Biochemist: The target is a nuclear transport factor 2 family protein from Actinomycetota.

Target sequence: MSDELAIRNVVARLAMLSDGGDLEEYVDLFTDDARWDMPGGELQGRDNLLAGAIERRAAGTVGPGSNTRHVIATQTVEVDGDEAVSDAYWQFWVNTATEPSIALFGTYRDRLVRTGGGWKLAHRTIAFG

Starting minibinder: ESEEEKIEKFREMFQSMSENSRETIIEMAKRAIKSHGGDDDSDDLLAELEELFEGNPDSDDFFKLLFKILFGDSDGFGFLNF

Predicted structure:
């Protein structure tokens, strides 16, 4: 599998695992000290990223039974040795079992690194709109 | 980055959203309150959030409250971490 394809799969799997998968598999796609930034907030480290995903599942804002879905859309990947950058548009859909609509729209800028366990997310910058 | 600067970045993002997107964020905040609570304190917090959103959605009080619910104090749960 090419590096670009592997990286595209990591970005896609993060969305799919968040929406309906095993959160241990989800958190395994991050480096140990991965950083996640958004307007007003940041998280760092696998434990904090896992805790956030668990909380969203418990609140029903994301995951099975929530009737929501992340869709990864337009994407570019630039690989430079053992590091890479993925830029993607994402959409967050709600009411997926009834009248599906896009509630949130934004961008990811992802920095990934090659590890012995494959490509992993080291830094995600999230923007909305 | 200070908490004040974080709240201002969040305010700018929230105010740039469509009405539908803002309502979705408020619904997420309500669900976050309910998932951690289920007592009188949670009901009071829900009422305060709803009152501020409907009456004073540009106020510092609204954004401080909403930010605290969505990000917590220093640990941040990341209900907006998509």

Structural biologist: Every structure here is computed, and every verdict on binding is a prediction from a modeled interface, not a measurement.

Biochemist: The first round changes the binder's Glu1 to Arg, Lys6 to Arg, Phe10 to Pro and Phe82 to Asp. What do the old residues touch?

Structural biologist: On the target, Glu1 lies near Glu42, Lys6 salt-bridges Glu42, Phe10 grazes Pro39 and Gly40, and Phe82 nestles among His70, Trp90, Phe92, Leu104 and Phe128. The variant is a far poorer predicted binder, with no reliable placement. Proline in a helix and charge in a hydrophobic pocket are both plausible causes.

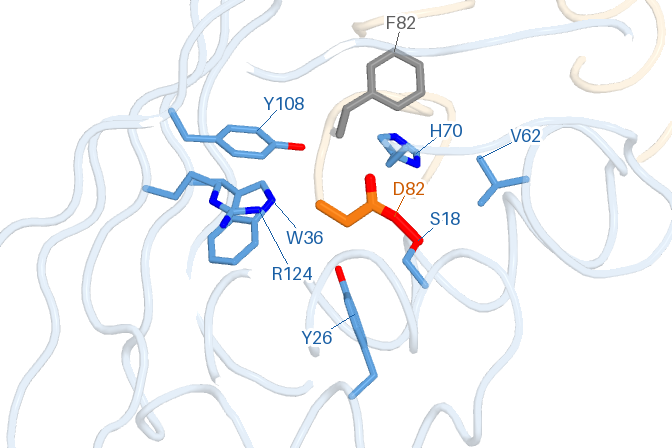
Phe82 to Asp with the target's Trp36, His70 and Tyr108; old side chains are gray, new ones orange and target residues blue. In every panel, a dashed line is a polar contact in that particular model; only those that persist from model to model count as bonds in the text.

Biochemist: From the starting baseline, what about Phe79 to Tyr and Leu80 to Phe?

Structural biologist: In the binder's tail, Phe79 rests on the target's Glu55, Arg56 and Ala59, and Leu80 on Met38. Predicted binding is about unchanged, so the baseline stays. Tyr79 gives up Arg56 while Phe80 adds Phe128, perhaps an even trade.

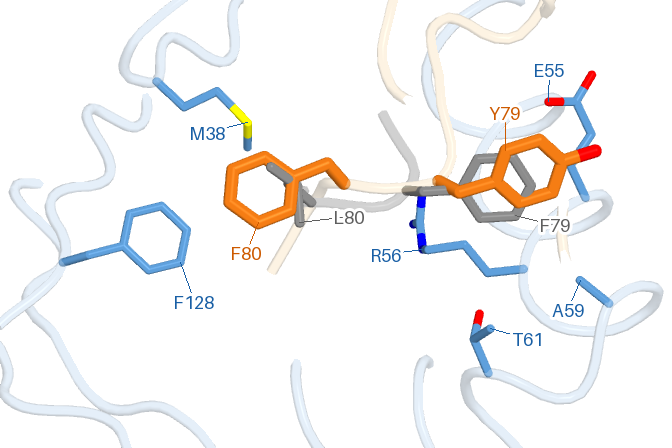
Phe79 to Tyr and Leu80 to Phe, with the target's Met38, Glu55 and Phe128.

Biochemist: Lys6 to Val, Phe10 to Ile, Phe71 to Tyr and Phe77 to Met?

Structural biologist: Lys6 and Phe10 face the target's Pro39–Glu42 stretch, Phe71 covers Met38 and Gly41, and Phe77 meets Glu55. This is a much poorer predicted binder. The salt bridge disappears, Tyr71 only skims the target, and Ile10 and Met77 find no lasting partner. The losses probably add up.

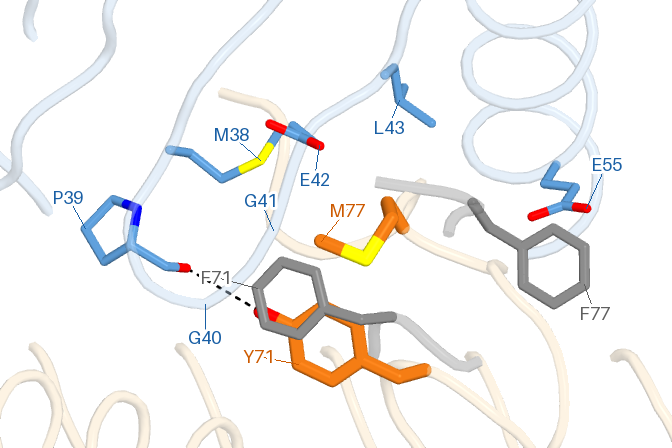
Phe71 to Tyr and Phe77 to Met, with the target's Met38, Gly41 and Glu55.

Biochemist: Phe77 to Trp and Phe82 to Trp?

Structural biologist: Phe77 leans on the target's Glu55, and Phe82 occupies the Trp90 pocket. The pair gives a poorer predicted binder. Trp77 has no stable contact, Trp82 loses His70, and the binder's Gly78 drops its backbone hydrogen bond to the target's Arg56. The larger rings may crowd the tail.

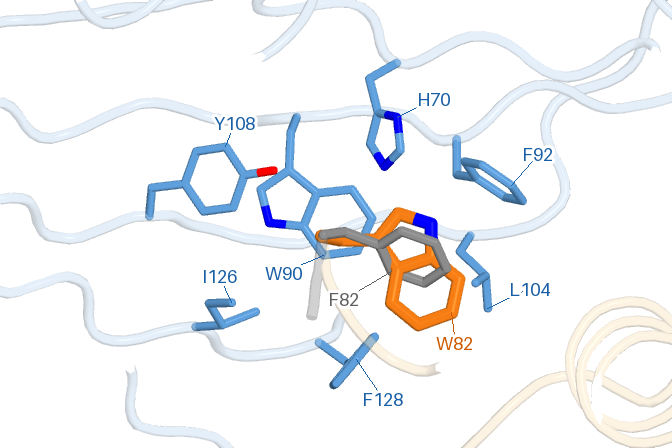
Phe82 to Trp, with the target's His70, Trp90 and Phe92.

Biochemist: Met13 to Arg, Ser21 to Ala, Phe79 to Lys and Phe82 to Tyr?

Structural biologist: Met13 covers the target's Pro39 and Phe128, Ser21 hydrogen-bonds to Ala103's backbone, Phe79 lies along the Glu55 helix, and Phe82 fills the pocket. The result is a far poorer predicted binder, without a trustworthy pose. Replacing hydrophobic contacts with charges may contribute.

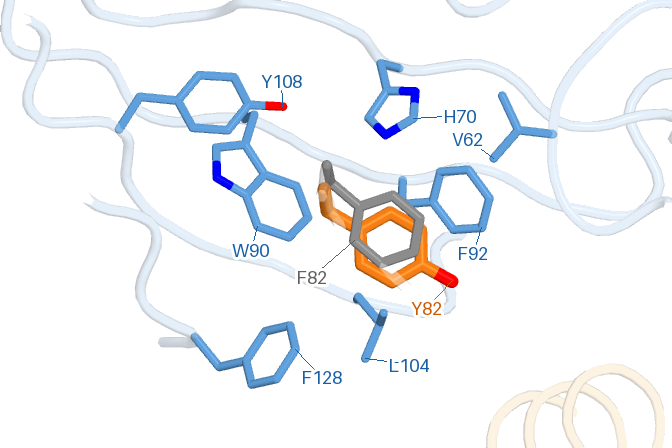
Phe82 to Tyr, with the target's His70, Trp90 and Tyr108.

Biochemist: Ser35 to Tyr, Phe77 to Ile, Phe79 to Tyr and Asn81 to Pro?

Structural biologist: Ser35 touches the target's Ala59, Phe77 and Phe79 share Glu55, and Asn81 meets Trp36 and Leu43. This better predicted binder becomes the baseline. Both tyrosines pack against the target's helix and hydrogen-bond to Glu55. Ile77 reaches Trp36, Met38 and Arg56, while Pro81 meets Phe92 and makes a backbone hydrogen bond to His70. Proline may steady the rearranged tail, but no substitution earns the credit alone.

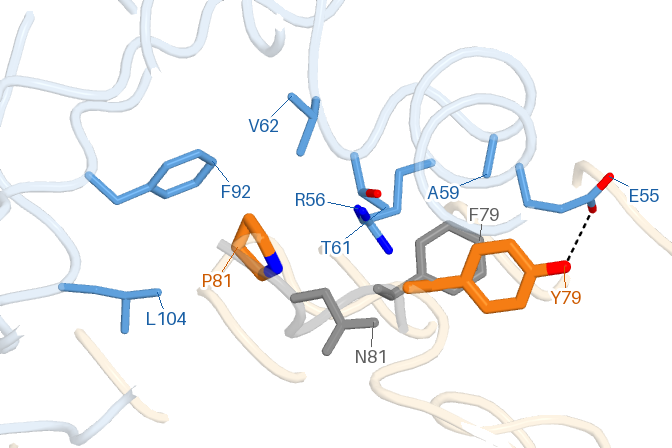
Asn81 to Pro and Phe79 to Tyr, with the old binder overlaid on the new pose and the target's Glu55, Thr61 and Phe92.

Biochemist: Met17 to Leu, Arg31 to Lys and Tyr35 to His?

Structural biologist: Met17 contacts the target's Phe128, Arg31 hydrogen-bonds to the Gly60 and Ser66 backbones, and Tyr35 to Glu55. It is a comparable predicted binder, and the baseline holds. Lys31 loses Ser66, but the Phe128, Gly60 and Glu55 interactions survive, which may suffice.

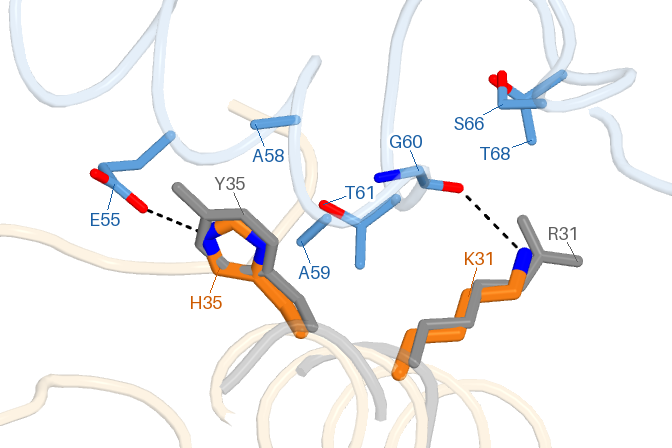
Arg31 to Lys and Tyr35 to His, with the target's Glu55, Gly60 and Ser66.

Biochemist: Lys9 to Met, Met28 to Phe, Gly76 to Ser and Phe82 to Leu?

Structural biologist: Lys9 touches the target's Pro39, Met28 touches Thr61, and Gly76 pairs backbones with Glu42. Phe82 now sits against Met38, Trp90, Leu104 and Ile126. Together they make a poorer predicted binder. Phe28 gains Phe92, but Ser76 loses the backbone pairing and Leu82 leaves Trp90. The binder's Ile77 also shifts, suggesting a less well seated tail.

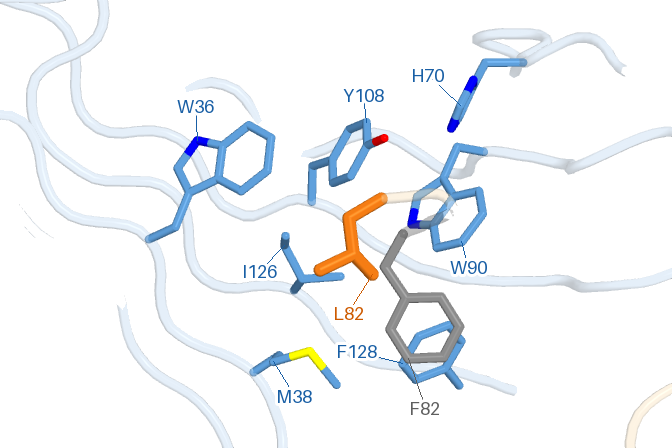
Phe82 to Leu, with the target's Trp36, Met38 and Trp90.

Biochemist: Lys9 to Glu and Gly78 to Ile?

Structural biologist: Lys9 rests on the target's Pro39, and Gly78 offers just a backbone hydrogen bond to Arg56. The variant is a better predicted binder, and both substitutions carry forward. Those contacts persist, Glu9 adds a hydrogen bond to Gly40's backbone, and Ile78 packs against Met38 and Leu43. Covering that hydrophobic patch plausibly helps.

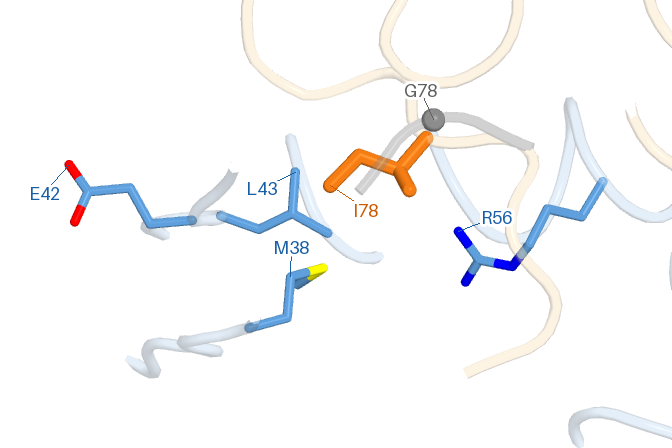
Gly78 to Ile, with the target's Met38, Leu43 and Arg56.

Biochemist: Met28 to Asn, Arg31 to Tyr, Phe71 to Leu and Phe82 to Tyr?

Structural biologist: Met28 and Arg31 engage the target's Thr61 loop, Phe71 lies over Gly40 and Gly41, and Phe82 contacts Trp90 and its neighbors. Out comes a much poorer predicted binder. Tyr31 loses the hydrogen bonds to that loop, Leu71 disengages, and Tyr82 leaves Trp90. A flat phenyl ring may suit the exposed glycine backbone better than leucine does.

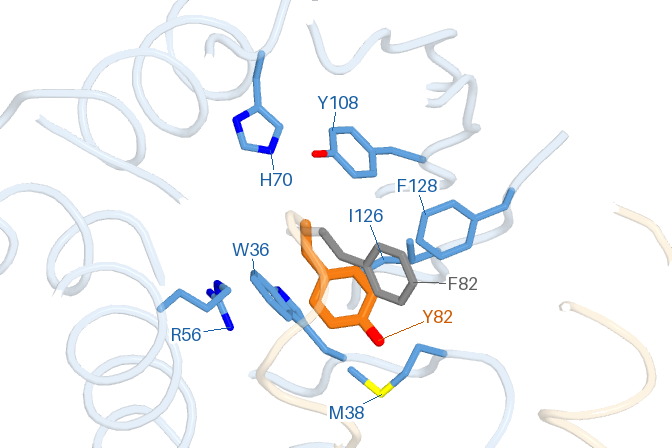
Phe82 to Tyr, with the target's Trp36, Met38 and Ile126.

Biochemist: Lys6 to Tyr and Met17 to Trp?

Structural biologist: Lys6 lies against the target's Gly40, and Met17 against Phe128. This is a far poorer predicted binder. Yet Tyr6 adds Gly41 and Trp17 adds Leu104, so the contacts don't explain the drop.

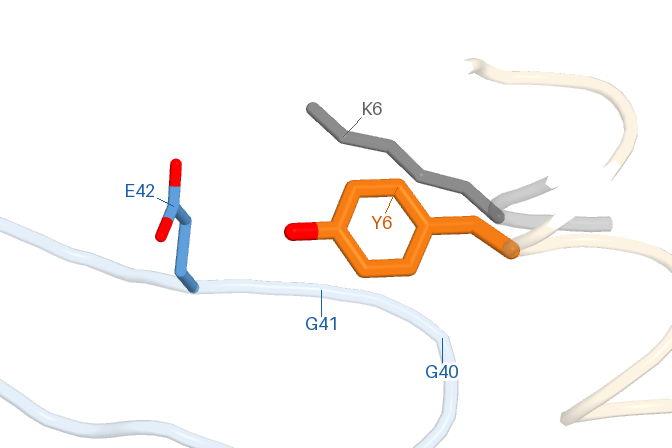
Lys6 to Tyr, with the target's Gly40, Gly41 and Glu42.

Biochemist: Arg31 to Lys, Leu80 to Asn and Pro81 to Lys?

Structural biologist: Arg31 holds the target's Gly60 and Ser66, Leu80 brushes Arg56, and Pro81 engages His70, Phe92 and Leu104. They yield a poorer predicted binder. Lys81 moves to Met38, Glu42 and Leu43, and the binder's Tyr35 loses its hydrogen bond to the target's Glu55. Since Lys31 was tolerated earlier, the tail substitutions are likelier causes.

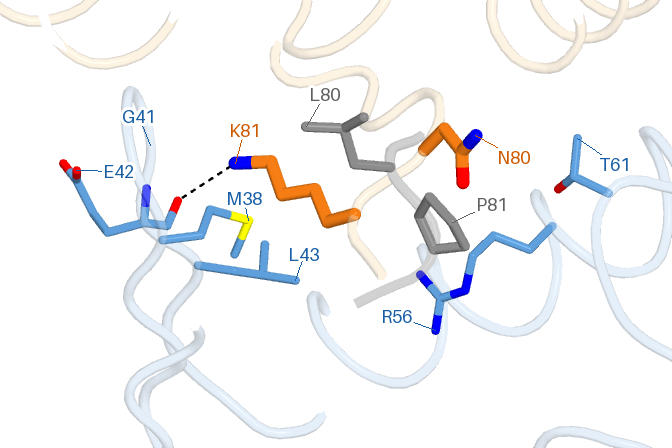
Pro81 to Lys and Leu80 to Asn, with the old binder overlaid on the new pose and the target's Met38, Glu42 and Arg56.

Biochemist: Lys6 to Arg, Glu9 to Leu, Asn20 to Ile and Ser21 to Asp?

Structural biologist: Lys6 and Glu9 contact the target's Gly40, Asn20 grazes Ile102 and Ala103, and Ser21 bonds to Ala103's backbone. The design is a much poorer predicted binder. Leu9 and Asp21 lose their predecessors' hydrogen bonds, and Asp21 puts a charge against hydrophobic Leu104, probably a costly combination.

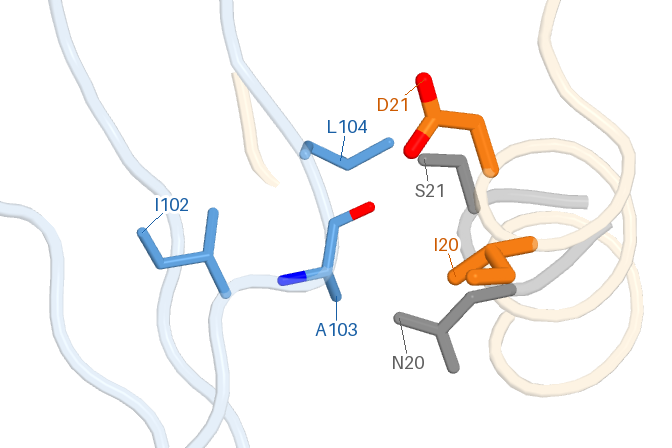
Ser21 to Asp and Asn20 to Ile, with the target's Ile102, Ala103 and Leu104.

Biochemist: Asn20 to Ile, Ile25 to Tyr, Arg31 to Val and His36 to Tyr?

Structural biologist: Asn20 skims the target's Ile102, Ile25 packs against Leu104, Arg31 grips the Gly60 loop, and His36 brushes Glu55. The set gives a far poorer predicted binder. Tyr25 gains Phe128, but Val31 cannot replace arginine's hydrogen bonds. The binder's Lys6 and Glu9 also lose their contacts, suggesting a wider shift.

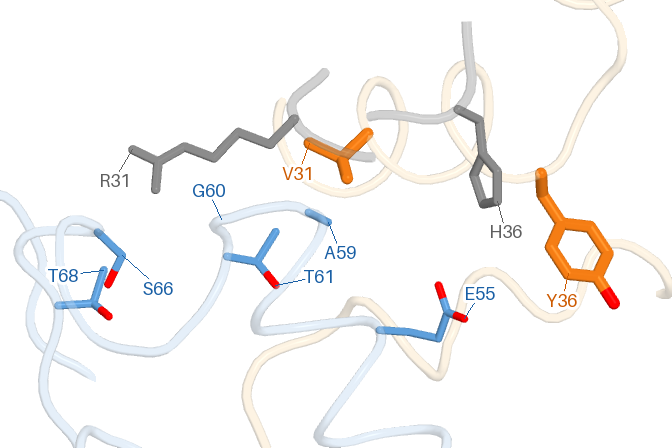
Arg31 to Val and His36 to Tyr, with the target's Glu55, Gly60 and Ser66.

Biochemist: Ile25 to Leu, Leu80 to Ala and Phe82 to Tyr?

Structural biologist: Ile25 sits on the target's Leu104, Leu80 grazes Arg56, and Phe82 meets Met38, Trp90, Ile126 and Phe128. This one is a poorer predicted binder. Leu25 hardly reaches Leu104, and Tyr82 loses Trp90 and Phe128, so thinner hydrophobic packing is a likely reason.

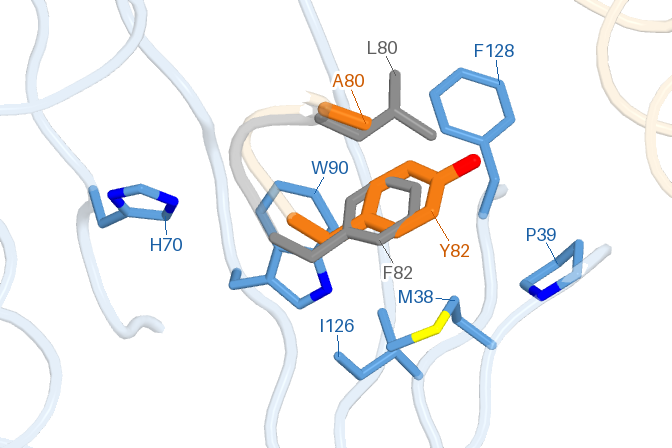
Phe82 to Tyr and Leu80 to Ala, with the target's Met38, Trp90 and Phe128.

Biochemist: Asn20 to Gln, Arg31 to Lys and Phe82 to Val?

Structural biologist: Asn20 is at the edge of the target's Ile102, Arg31 bonds to Gly60 and Ser66, and Phe82 is in the pocket. As a predicted binder it is level with the baseline, which stays. Gln20 drifts free, Lys31 keeps Gly60, and Val82 trades Trp90 and Phe128 for Trp36. Apparently an aromatic ring is dispensable there.

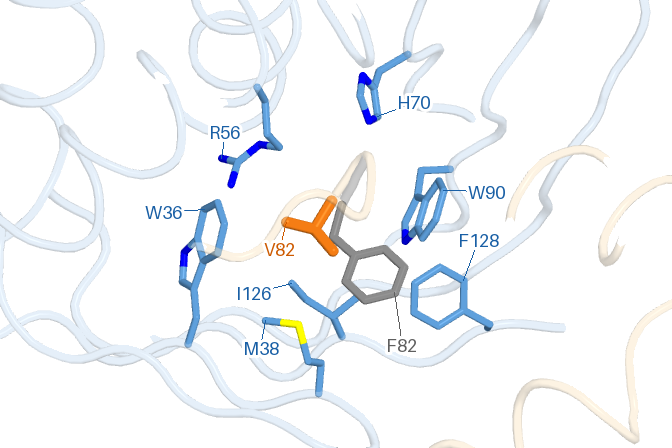
Phe82 to Val, with the target's Trp36, Met38 and Ile126.

Biochemist: Glu1 to Arg, Met17 to Ile and Phe82 to Val?

Structural biologist: Glu1 has no lasting contact, Met17 touches the target's Phe128, and Phe82 lies beside Trp90. This is a better predicted binder, and all three are kept. Arg1 salt-bridges Glu42 and hydrogen-bonds to the Met38 and Gly41 backbones, despite the target's positive Arg35 nearby. Ile17 only grazes Phe128, while Val82 packs against Trp36, Met38, Ile126 and Phe128. Arg1's polar contacts plausibly drive the gain, though no variant isolates them.

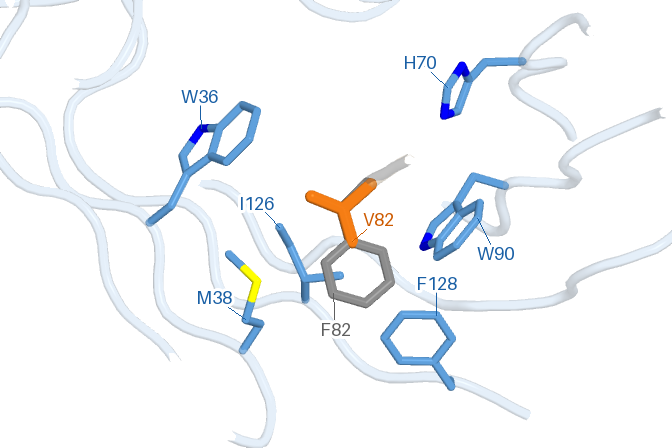
Phe82 to Val, with the target's Trp36, Met38, Ile126 and Phe128.

Biochemist: Which design is best overall?

Structural biologist: That one, a far better predicted binder than the start, with a confidently modeled interface.

Its sequence: RSEEEKIEEFREMFQSISENSRETIIEMAKRAIKYHGGDDDSDDLLAELEELFEGNPDSDDFFKLLFKILFGDSDGIIYLPV

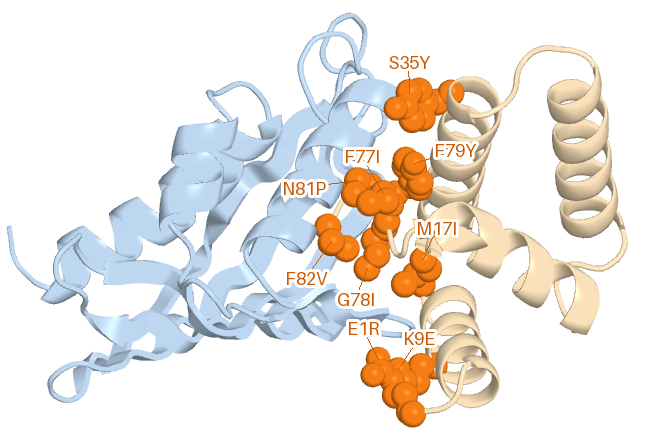
The final complex, with the target pale blue, the binder pale orange and side chains that differ from the start as orange spheres.

Biochemist: What does this target want from a binder?

Structural biologist: The predictions favor a largely hydrophobic tail: the binder's Ile77 against the target's helix, Ile78 on Met38 and Leu43, Pro81 by Phe92, and valine or phenylalanine at 82 near Ile126 and Phe128. Binder positions 35 and 79 suit rings that can hydrogen-bond to the target's Glu55.

Around the target's Pro39–Glu42 stretch, they favor the binder's Arg1 and Glu9 for polar contacts, with Lys6, Met13 and Phe71 packing alongside. On the binder's second helix, they favor Ser21 and a long, basic residue at 31 to hydrogen-bond to target backbone, and Ile25 to cover the target's Leu104.

They disfavor Asp, Tyr or Trp at binder position 82, replacing Lys6, Ser21 or Phe71, and adding bulk merely to gain contacts. Because substitutions always came in groups, each single-position preference remains an inference.